# Tuning a helical minibinder against a PhoU domain protein

An arginine stands out on the helical face of this target, a PhoU domain-containing protein from Corynebacterium. The starting design, an 82-residue minibinder, surrounded it with acidic side chains and a leucine, and laid its two helices along the neighboring surface. All structures and effects on binding described here were predicted by computer, not measured.

Target sequence: MVAMAKLARESMRHASQALADQDLEAAEGAMTESDALGDIHRRCEDRALQLLARETPVATELRQVLAYIQVGQDLMRMSSLAKSVSKIARQYHPSPTLPAEIVPLVMDMAQAADTMAERVCAMITDGTQELSLDDADDVIDTISAELTDAAKSEAWQYTNCHAVDTALISRFYERFADHCVSIARQLTFIATAER

Starting binder: GGDDDDDEIERRLRIIAKKIKAAAKALEPVMIELDRALDADDDDDDDDDELEELFEILSALIRQLLALIDEYEAEVEKARRN

Computed backbone of the complex, before any changes:
């Protein structure tokens, strides 16, 4: 689980770098990290399904298995979203993915997403930590709404492709953050159920 | 009366355990479908919406299982008080 969380975080960090710097190598790195996460996830799922298929486990154990299935799926979605961002960056290469005036807002959103993923990694590593994601989630929600409104505006000065892709990128970061929140809720549930 | 109450509790426990096993079995095909959709990295349709829908189905199944586990534990607690 810790290795998966680190890969999910690194995949979005590399995707964000690809957006900022038109870095094709970073975009391909995000894809590689997502694939590596997928391999680990498949083994974790196989083990979880084996545990579920045995005789009825103790209720505490079953709750833990279900929570880990949910967390594993959240981490897979996070890396899948990073992959989606990287694909957009790759489509534009070697041209800038984002209009220059939009880049700072997306990078602020990317930084908030990385803060959330960092805290998720910390909570998975040390299950006694309870870290708030609210401030970073609020930043992403605010910027995502602003970018979506700008892309739909009659004042939009860039191509229709940039408008669509700006809105898609902001939605991918917003969904990435939602899955971070979902993981944090599951980790709190695991800690409570073990009492 | 305690023997009749214990038999009824045991019957309810067996019913709930069957429901848990059936619901847990339903997880596997949903997890397989999610894995298939995630592996389709060259798809050109709106897979992102499909993935979110499949994730919500999985989450709903997990919530159902957790509720059944709560129900099972409540019946076990009744047995301990008797």
């Amino acid at each position: 689980m810790v290795a998966m969380a680190k890969l999910a975080r690194e995949s979005m960090r590399h995707a964000s770098q690809a957006l900022a710097d038109q870095d094709l190598e970073a975009a391909e790195g995000a894809m590689t990290e997502s694939d590596a996460l997928g391999d680990i996830h498949r083994r974790c799922e196989d083990r979880a399904l084996q545990l579920l298929a045995r005789e009825t486990p103790v209720a505490t154990e079953l709750r833990q298995v279900l929570a880990y299935i949910q967390v594993g799926q959240d981490l897979m979605r996070m890396s899948s979203l990073a992959k989606s961002v990287s694909k957009i960056a790759r489509q534009y290469h070697p041209s800038p993915t984002l209009p220059a005036e939009i880049v700072p807002l997306v990078m602020d959103m990317a930084q908030a997403a990385d803060t959330m993923a960092e805290r998720v990694c910390a909570m998975i590593t040390d299950g006694t930590q309870e870290l708030s994601l609210d401030d970073a989630d609020d930043v992403i929600d605010t910027i995502s709404a602003e970018l979506t409104d700008a892309a739909k505006s009659e004042a939009w000065q860039y191509t229709n492709c940039h408008a669509v892709d700006t809105a898609l990128i902001s939605r991918f970061y917003e969904r990435f953050a939602d899955h971070c929140v979902s993981i944090a809720r599951q980790l709190t549930f695991i800690a409570t159920a073990e009492r | 009366g305690g023997d009749d109450d214990d038999d009824e509790i045991e019957r309810r426990l067996r019913i709930i355990a069957k429901k848990i096993k059936a619901a847990a079995k339903a997880l596997e095909p949903v997890m397989i479908e999610l894995d298939r959709a995630l592996d389709a990295d060259d798809d050109d349709d709106d897979d992102d919406d499909e993935l979110e829908e499949l994730f919500e189905i999985l989450s709903a199944l997990i919530r159902q299982l957790l509720a059944l586990i709560d129900e099972y534990e409540a019946e076990v607690e009744k047995a301990r008080r008797n």

That arginine, the target's Arg77, belonged to a basic patch with Arg175. A polar stretch around Gln70 and Gln73 led from there to a more hydrophobic end at Leu62, Leu66 and Phe189. Each trial altered the baseline, meaning the best design so far. Substituted residues are always the binder's, and the partners they touch are the target's.

Trial 1. Asp35, near the like-charged Glu45 of the target, was changed to Glu, and loop residue Asp42, which grazed Lys87, to Ser. The pair was predicted to be tolerated, and the baseline stayed. Glu35 formed a salt bridge with Arg42 and Ser42 made a backbone hydrogen bond to Lys87. Glu35 was still near Glu45, so repulsion may have offset the gain.

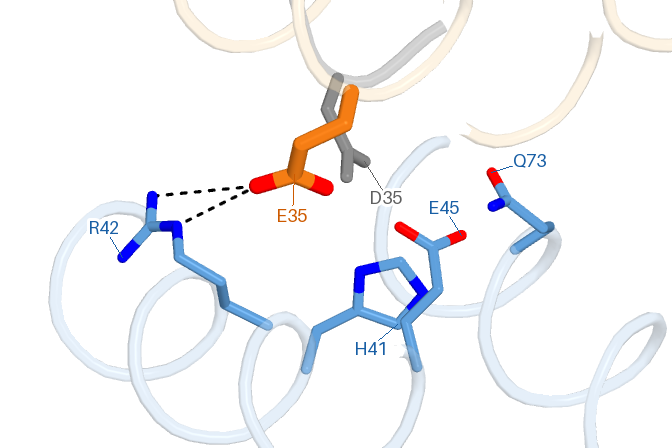
Asp35 to Glu near the target's Arg42 and Glu45, with the old side chain gray, the new one orange and target residues blue. Throughout, dashed lines are the polar contacts of just the one model drawn; a bond that most other predictions lack is treated as absent in the text.

Trial 2. Glu28, resting on the target's Leu49, became Gly, while Asp49, salt-bridged to Arg175, became Thr. This was expected to hurt binding and was dropped. Gly28 hardly reached Leu49, and Thr49 found no lasting partner. The lost packing, the lost charge pair or glycine's tendency to loosen a helix could each have contributed.

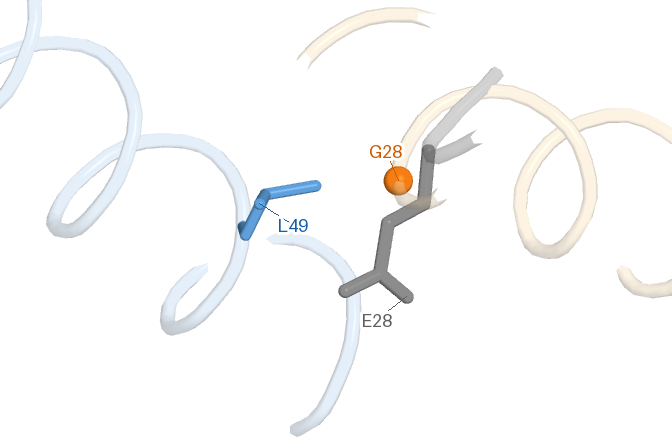
Glu28 to Gly beside the target's Leu49.

Trial 3. The substitutions were Met31 to Glu and Phe55 to Asp. The methionine had lain against the target's Glu45, Leu49 and Ile69, and the phenylalanine against Gln73, Asp74 and His179. The result was expected to be a much weaker binder. Asp55 paired with Arg77, but Glu31 lost Ile69 and brought a negative charge close to Glu45, a plausible source of the penalty.

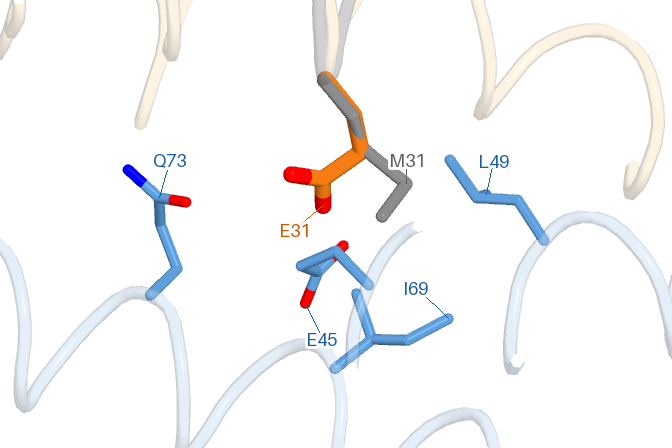
Met31 to Glu among the target's Glu45, Leu49 and Ile69.

Trial 4. Glutamate replaced both Leu51, which leaned on the target's Arg77, and Ile62, which touched Leu66 and Gln70. Together they were predicted to be severely damaging. Glu51 hydrogen-bonded to Ser80 and Glu62 to Gln70 and Gln73, but the binder shifted and its Asp48 lost the salt bridge to Arg77. Hydrogen bonds probably could not repay the cost of putting charges where hydrophobic side chains had been.

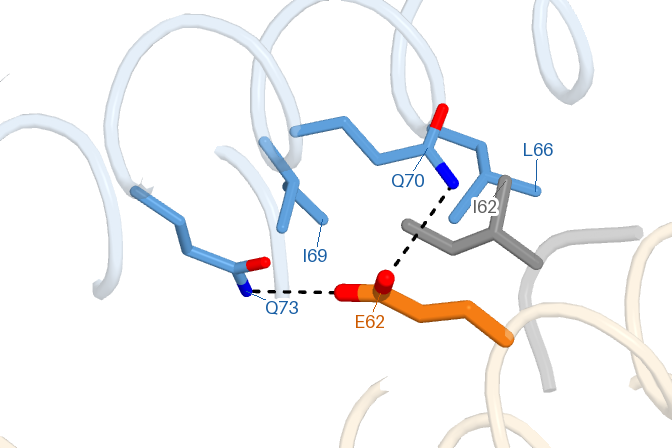
Ile62 to Glu near the target's Leu66, Gln70 and Gln73.

Trial 5. Glu28, on the target's Leu49, went to Tyr, and Leu65, on Leu66, went to Phe. Binding was expected to change little, so neither was kept. Each ring settled on the same leucine as its predecessor, suggesting room for bulk at these positions but little to gain from it.

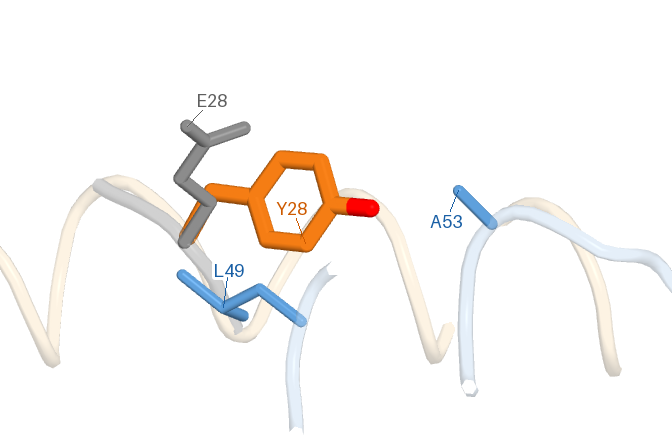
Glu28 to Tyr by the target's Leu49 and Ala53.

Trial 6. Met31 to Leu altered the contact with the target's Glu45, Leu49 and Ile69, and the binder's Ile69 to Pro altered the one with Ala59, Leu62 and Arg63. The combination was expected to hurt badly. The binder could no longer be placed reliably, leaving no contacts to interpret. Proline, which disrupts a helix's backbone hydrogen bonding, was the likelier culprit.

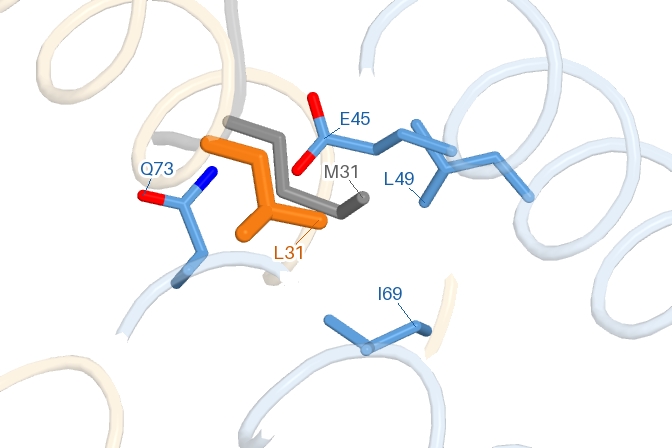
Met31 to Leu with the target's Glu45, Leu49, Ile69 and Gln73.

Trial 7. Met31 became Arg, Asp35 became Asn and Ile62 became Tyr. The first two had sat by the target's Glu45, and the isoleucine on Leu66 and Gln70. The set was predicted to be tolerated, leaving the baseline in place. Arg31 formed salt bridges with Glu45 and Asp46, while Asn35 hydrogen-bonded to Arg42 and Tyr62 to Glu45. The binder also moved, losing the contact between its Leu38 and the target's Met76, so gains and losses may have cancelled.

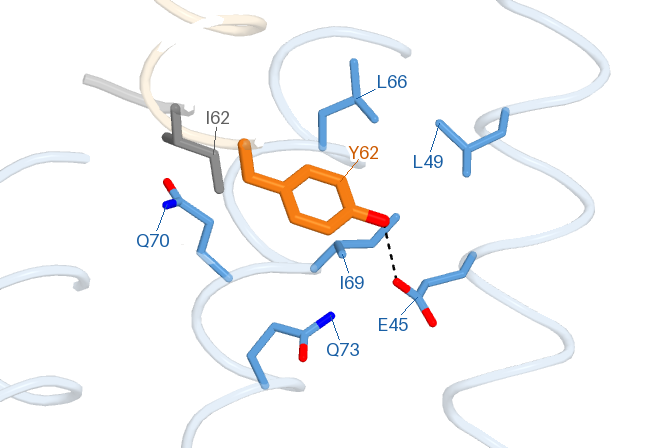
Ile62 to Tyr among the target's Glu45, Ile69, Gln70 and Gln73.

Trial 8. Leu38, against the target's Met76, was changed to Met, and the binder's Leu66, against the target's Arg63, Leu66 and Phe189, to Tyr. This design was expected to be a stronger binder, and both substitutions entered the baseline. Met38 stayed on Met76. Tyr66 kept the leucine's partners and added hydrogen bonds to Gln186 and the backbone of Ala67. A ring with a polar tip seemed suited to this hydrophobic patch with a polar rim, though Met38 may have shared the credit.

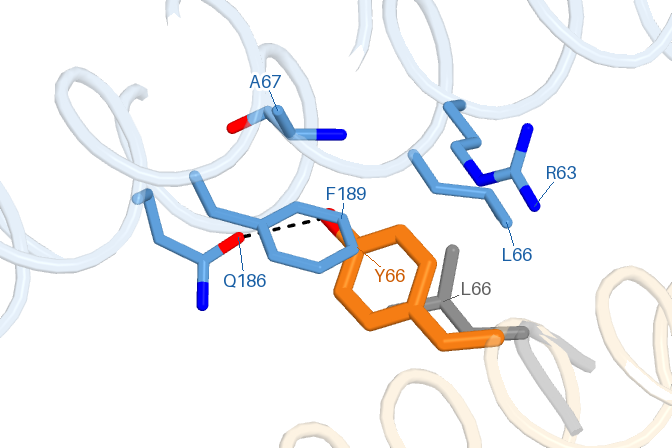
Leu66 to Tyr among the target's Arg63, Ala67, Gln186 and Phe189.

Trial 9. Asp48, which paired with the target's Arg77 and Arg175, became Trp. Leu51, on Arg77, became Glu, and Ile69, on Ala59, Leu62 and Arg63, became Trp. The trio was predicted to be highly damaging. Trp48 lay against Leu81 and both arginines, Glu51 paired with Arg77, and Trp69 traded Arg63 for Val58. The binder's Asp49 lost its salt bridge to Arg175 and Glu52 swapped partners, so the added bulk may have upset the charge network.

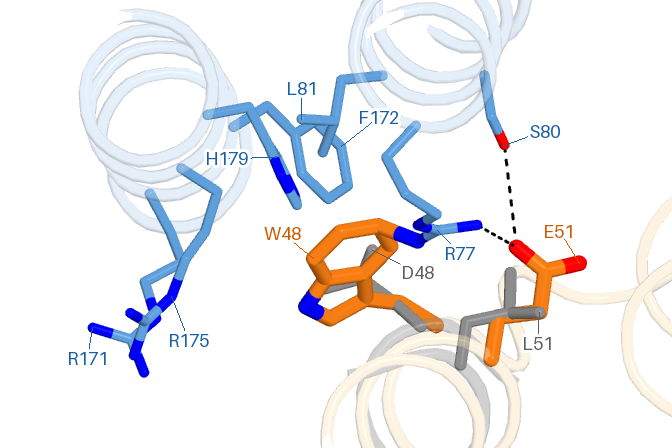
Asp48 to Trp and Leu51 to Glu around the target's Arg77, Leu81 and Arg175.

Trial 10. Asp42, at the fringe of the target's Lys87, went to Leu. Tryptophan replaced Glu52, a partner of Arg77, Arg175 and His179, and also Asp70, a partner of Arg63. A far weaker binder was expected. Trp52 rested on Arg175, Asp178 and His179, while Leu42 and Trp70 only brushed the target. Giving up the salt bridges to Arg77 and Arg63 was the likely cost.

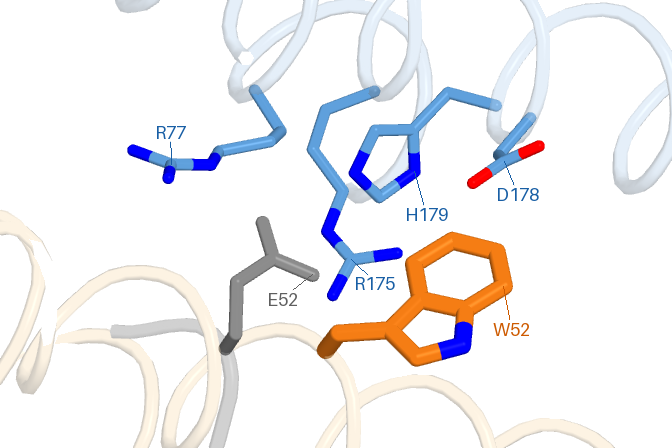
Glu52 to Trp near the target's Arg77, Arg175, Asp178 and His179.

Trial 11. The substitutions were Asp43 to Ile, Asp48 to His and Glu52 to Asp. Asp43 had paired with the target's Lys87, Asp48 with Arg77 and Arg175, and Glu52 with Arg77. They were predicted to be advantageous, and all three were carried forward. His48 hydrogen-bonded to Arg77 and Ser84 and nestled against Leu81 and Phe172. Asp52 bridged both arginines, while Ile43 made only glancing contact. The shorter acid may have taken over the charge pairing as histidine added packing.

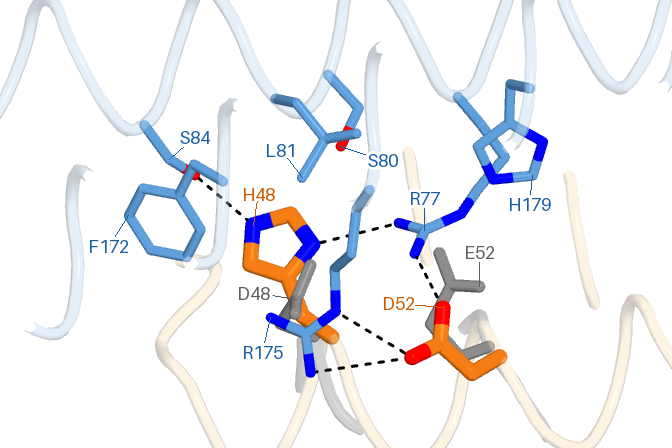
Asp48 to His and Glu52 to Asp around the target's Arg77, Ser84, Phe172 and Arg175.

Trial 12. Asp39, paired with the target's Arg42, became Arg. Tyr66, hydrogen-bonded to Ala67 and Gln186, became Phe, and Glu73, on Ala59 and Arg63, became Asp. These were expected neither to help nor to hurt, and the baseline held. Arg39 hydrogen-bonded to the backbone of Gly38 but sat near the like-charged Arg42, and Asp73 kept the Arg63 salt bridge. Phe66 lost the hydrogen bonds yet reached Ile190, hinting that the ring mattered more than the hydroxyl.

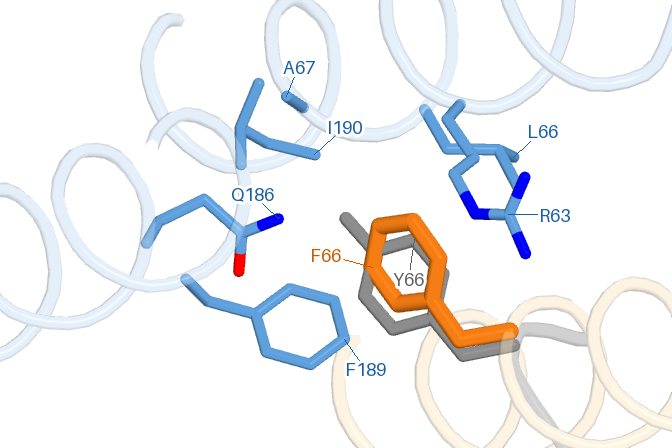
Tyr66 to Phe among the target's Gln186, Phe189 and Ile190.

Trial 13. Leu27, which skimmed the target's Leu52, Leu66 and Ile69, was changed to Arg. Phe55, lying across Gln70, Gln73, Asp74 and His179, was changed to Trp. The pair was expected to hurt substantially. Arg27 reached Gln73, Trp55 moved toward Arg77, and the binder shifted, pulling its Glu28 and Met31 off the target's Leu49. Either a charge in hydrophobic surroundings or an oversized ring could have displaced it.

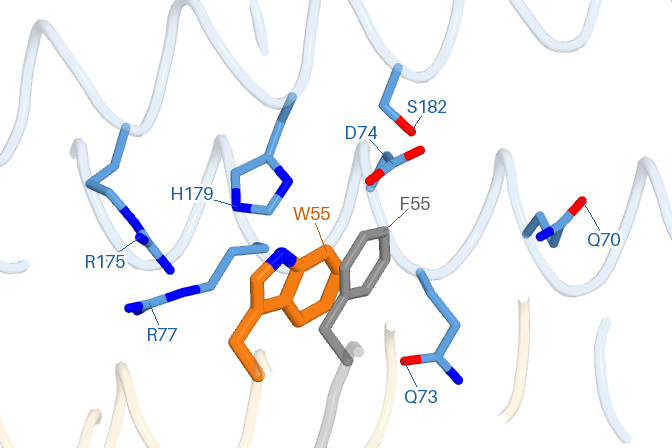
Phe55 to Trp near the target's Asp74, Arg77 and His179.

Trial 14. His48, in contact with the target's Arg77, Leu81, Ser84 and Phe172, reverted to Asp. Ser59, hydrogen-bonded to Gln70, became Tyr, and Lys78, with no regular partner, became Leu. The predicted effect was neutral, and none was kept. Tyr59 hydrogen-bonded to Asp74, His179 and Ser182, while Leu78 stayed clear of the target. Asp48 regained both arginines, but the histidine's contacts vanished and the binder's Asp52 lost Arg77, perhaps cancelling a gain elsewhere.

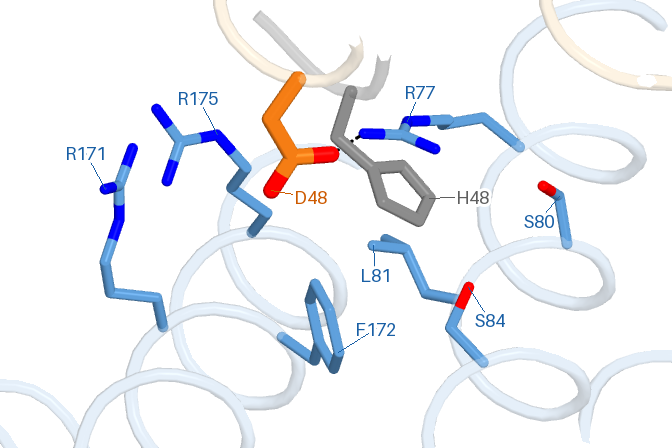
His48 to Asp near the target's Arg77, Phe172 and Arg175.

Trial 15. Asp52, bridging the target's Arg77 and Arg175, went to Trp, and Tyr66, set among Arg63, Leu66, Gln186 and Phe189, went to Gln. This was predicted to be very damaging. Trp52 touched only His179. Gln66 held on to Gln186 and Phe189 but lost Arg63, Leu66 and Ala67. Losing the charge pairing and the aromatic packing together probably weakened both ends of the interface.

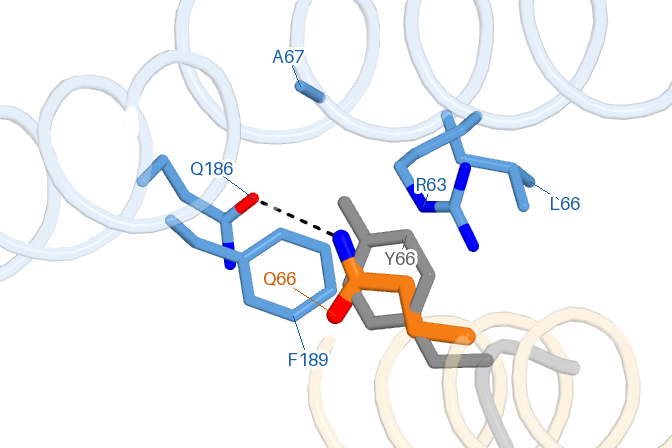
Tyr66 to Gln with the target's Arg63, Leu66, Gln186 and Phe189.

Trial 16. Ile43, loosely touching the target's Ser80, Ser84 and Lys87, became Ser. Phe55, on Gln70, Gln73, Asp74 and His179, became Asp. The design was expected to bind about as well as the baseline, which remained. Ser43 left the interface, while Asp55 hydrogen-bonded to Gln73 and paired with Arg77, apparently making up for the ring. That pointed toward Glu31 as the larger problem in trial 3, although the baseline had since changed.

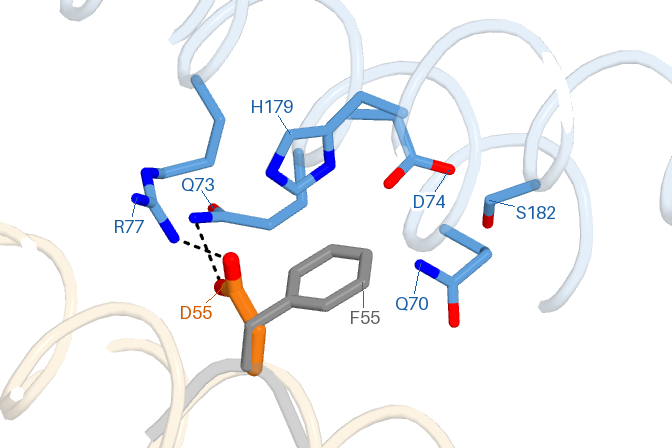
Phe55 to Asp near the target's Gln73, Asp74 and Arg77.

Trial 17. Leu34, on the target's Gln73, was changed to Ile, and Asp52, between Arg77 and Arg175, to Ser. Ile69, on Ala59, Leu62 and Arg63, was changed to Lys. The outcome was expected to be a much weaker binder. Ile34 scarcely met Gln73, and Ser52 managed only a hydrogen bond to Arg77. Lys69 hydrogen-bonded to the backbone of Val58 and Ala59, but its charge probably suited this hydrophobic spot beside Arg63 poorly. The lost acid may have mattered as much.

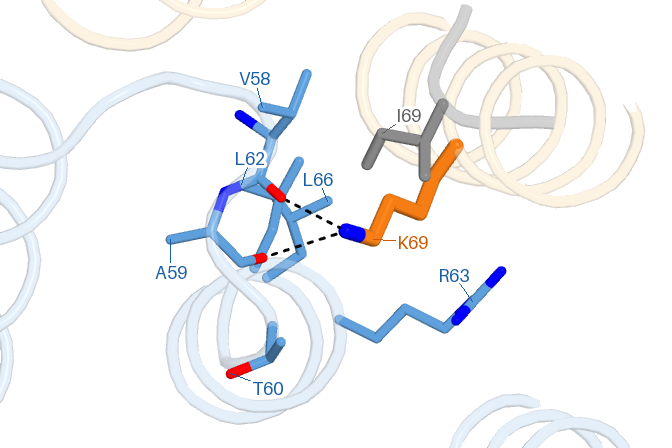
Ile69 to Lys among the target's Val58, Ala59, Leu62 and Arg63.

Trial 18. Ala40, a loop residue without a steady partner, became Lys, and Ser59, hydrogen-bonded to the target's Gln70, became Tyr. The pair was expected to help, and both joined the baseline. Lys40 stayed off the target. Tyr59 lay against Gln70 and hydrogen-bonded to Asp74, His179 and Ser182, polar groups the serine had not reached. That made tyrosine the likelier contributor, this time with His48 still present, though it was never tested alone.

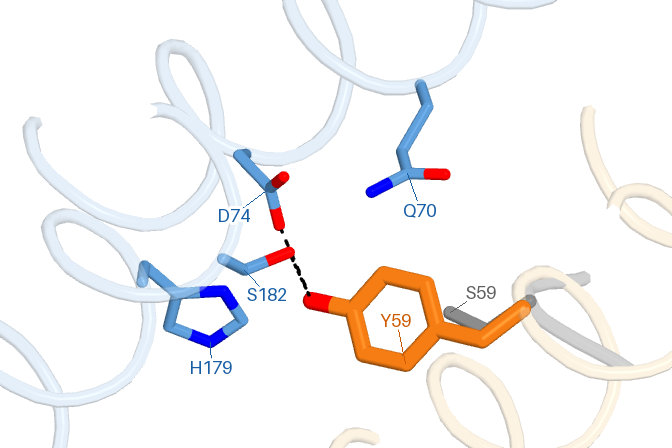
Ser59 to Tyr among the target's Gln70, Asp74, His179 and Ser182.

The design from trial 18 was the best overall, with a confidently modelled interface, and was expected to be a far stronger binder than the start. It carried Leu38 to Met, Ala40 to Lys, Asp43 to Ile, Asp48 to His, Glu52 to Asp, Ser59 to Tyr and Leu66 to Tyr.

Final binder: GGDDDDDEIERRLRIIAKKIKAAAKALEPVMIELDRAMDKDDIDDDDHDELDELFEILYALIRQLYALIDEYEAEVEKARRN

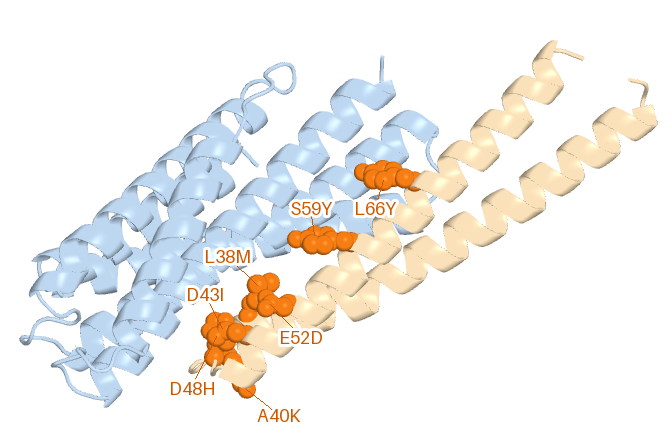
The final complex, with the target pale blue, the binder pale orange and the side chains that differ from the start as orange spheres.

Substitutions always came in groups, so the lessons for single positions remain inferences. The predictions favored a binder whose second helix carried most of the interface. Facing the target's Arg77 and Arg175, they favored acids at binder positions 49 and 52, histidine at 48 and leucine at 51. In the polar middle they favored tyrosine at 59, reaching Asp74, His179 and Ser182, and accepted Phe or Asp at 55. At the hydrophobic end they favored an aromatic ring at 66 against Phe189, isoleucine at 69 against Leu62, and acids at 70 and 73 for Arg63. On the first helix, Met or Arg at 31 suited the surface around the target's Glu45.

The designs predicted to fare worst suggested what to avoid in the binder: Trp or Ser in place of the acid at 52, glutamate at 31, 51 or 62, Pro, Trp or Lys at 69, and Arg27 combined with Trp55. The predictions favored new polar contacts most when the packing and charge pairing around them survived.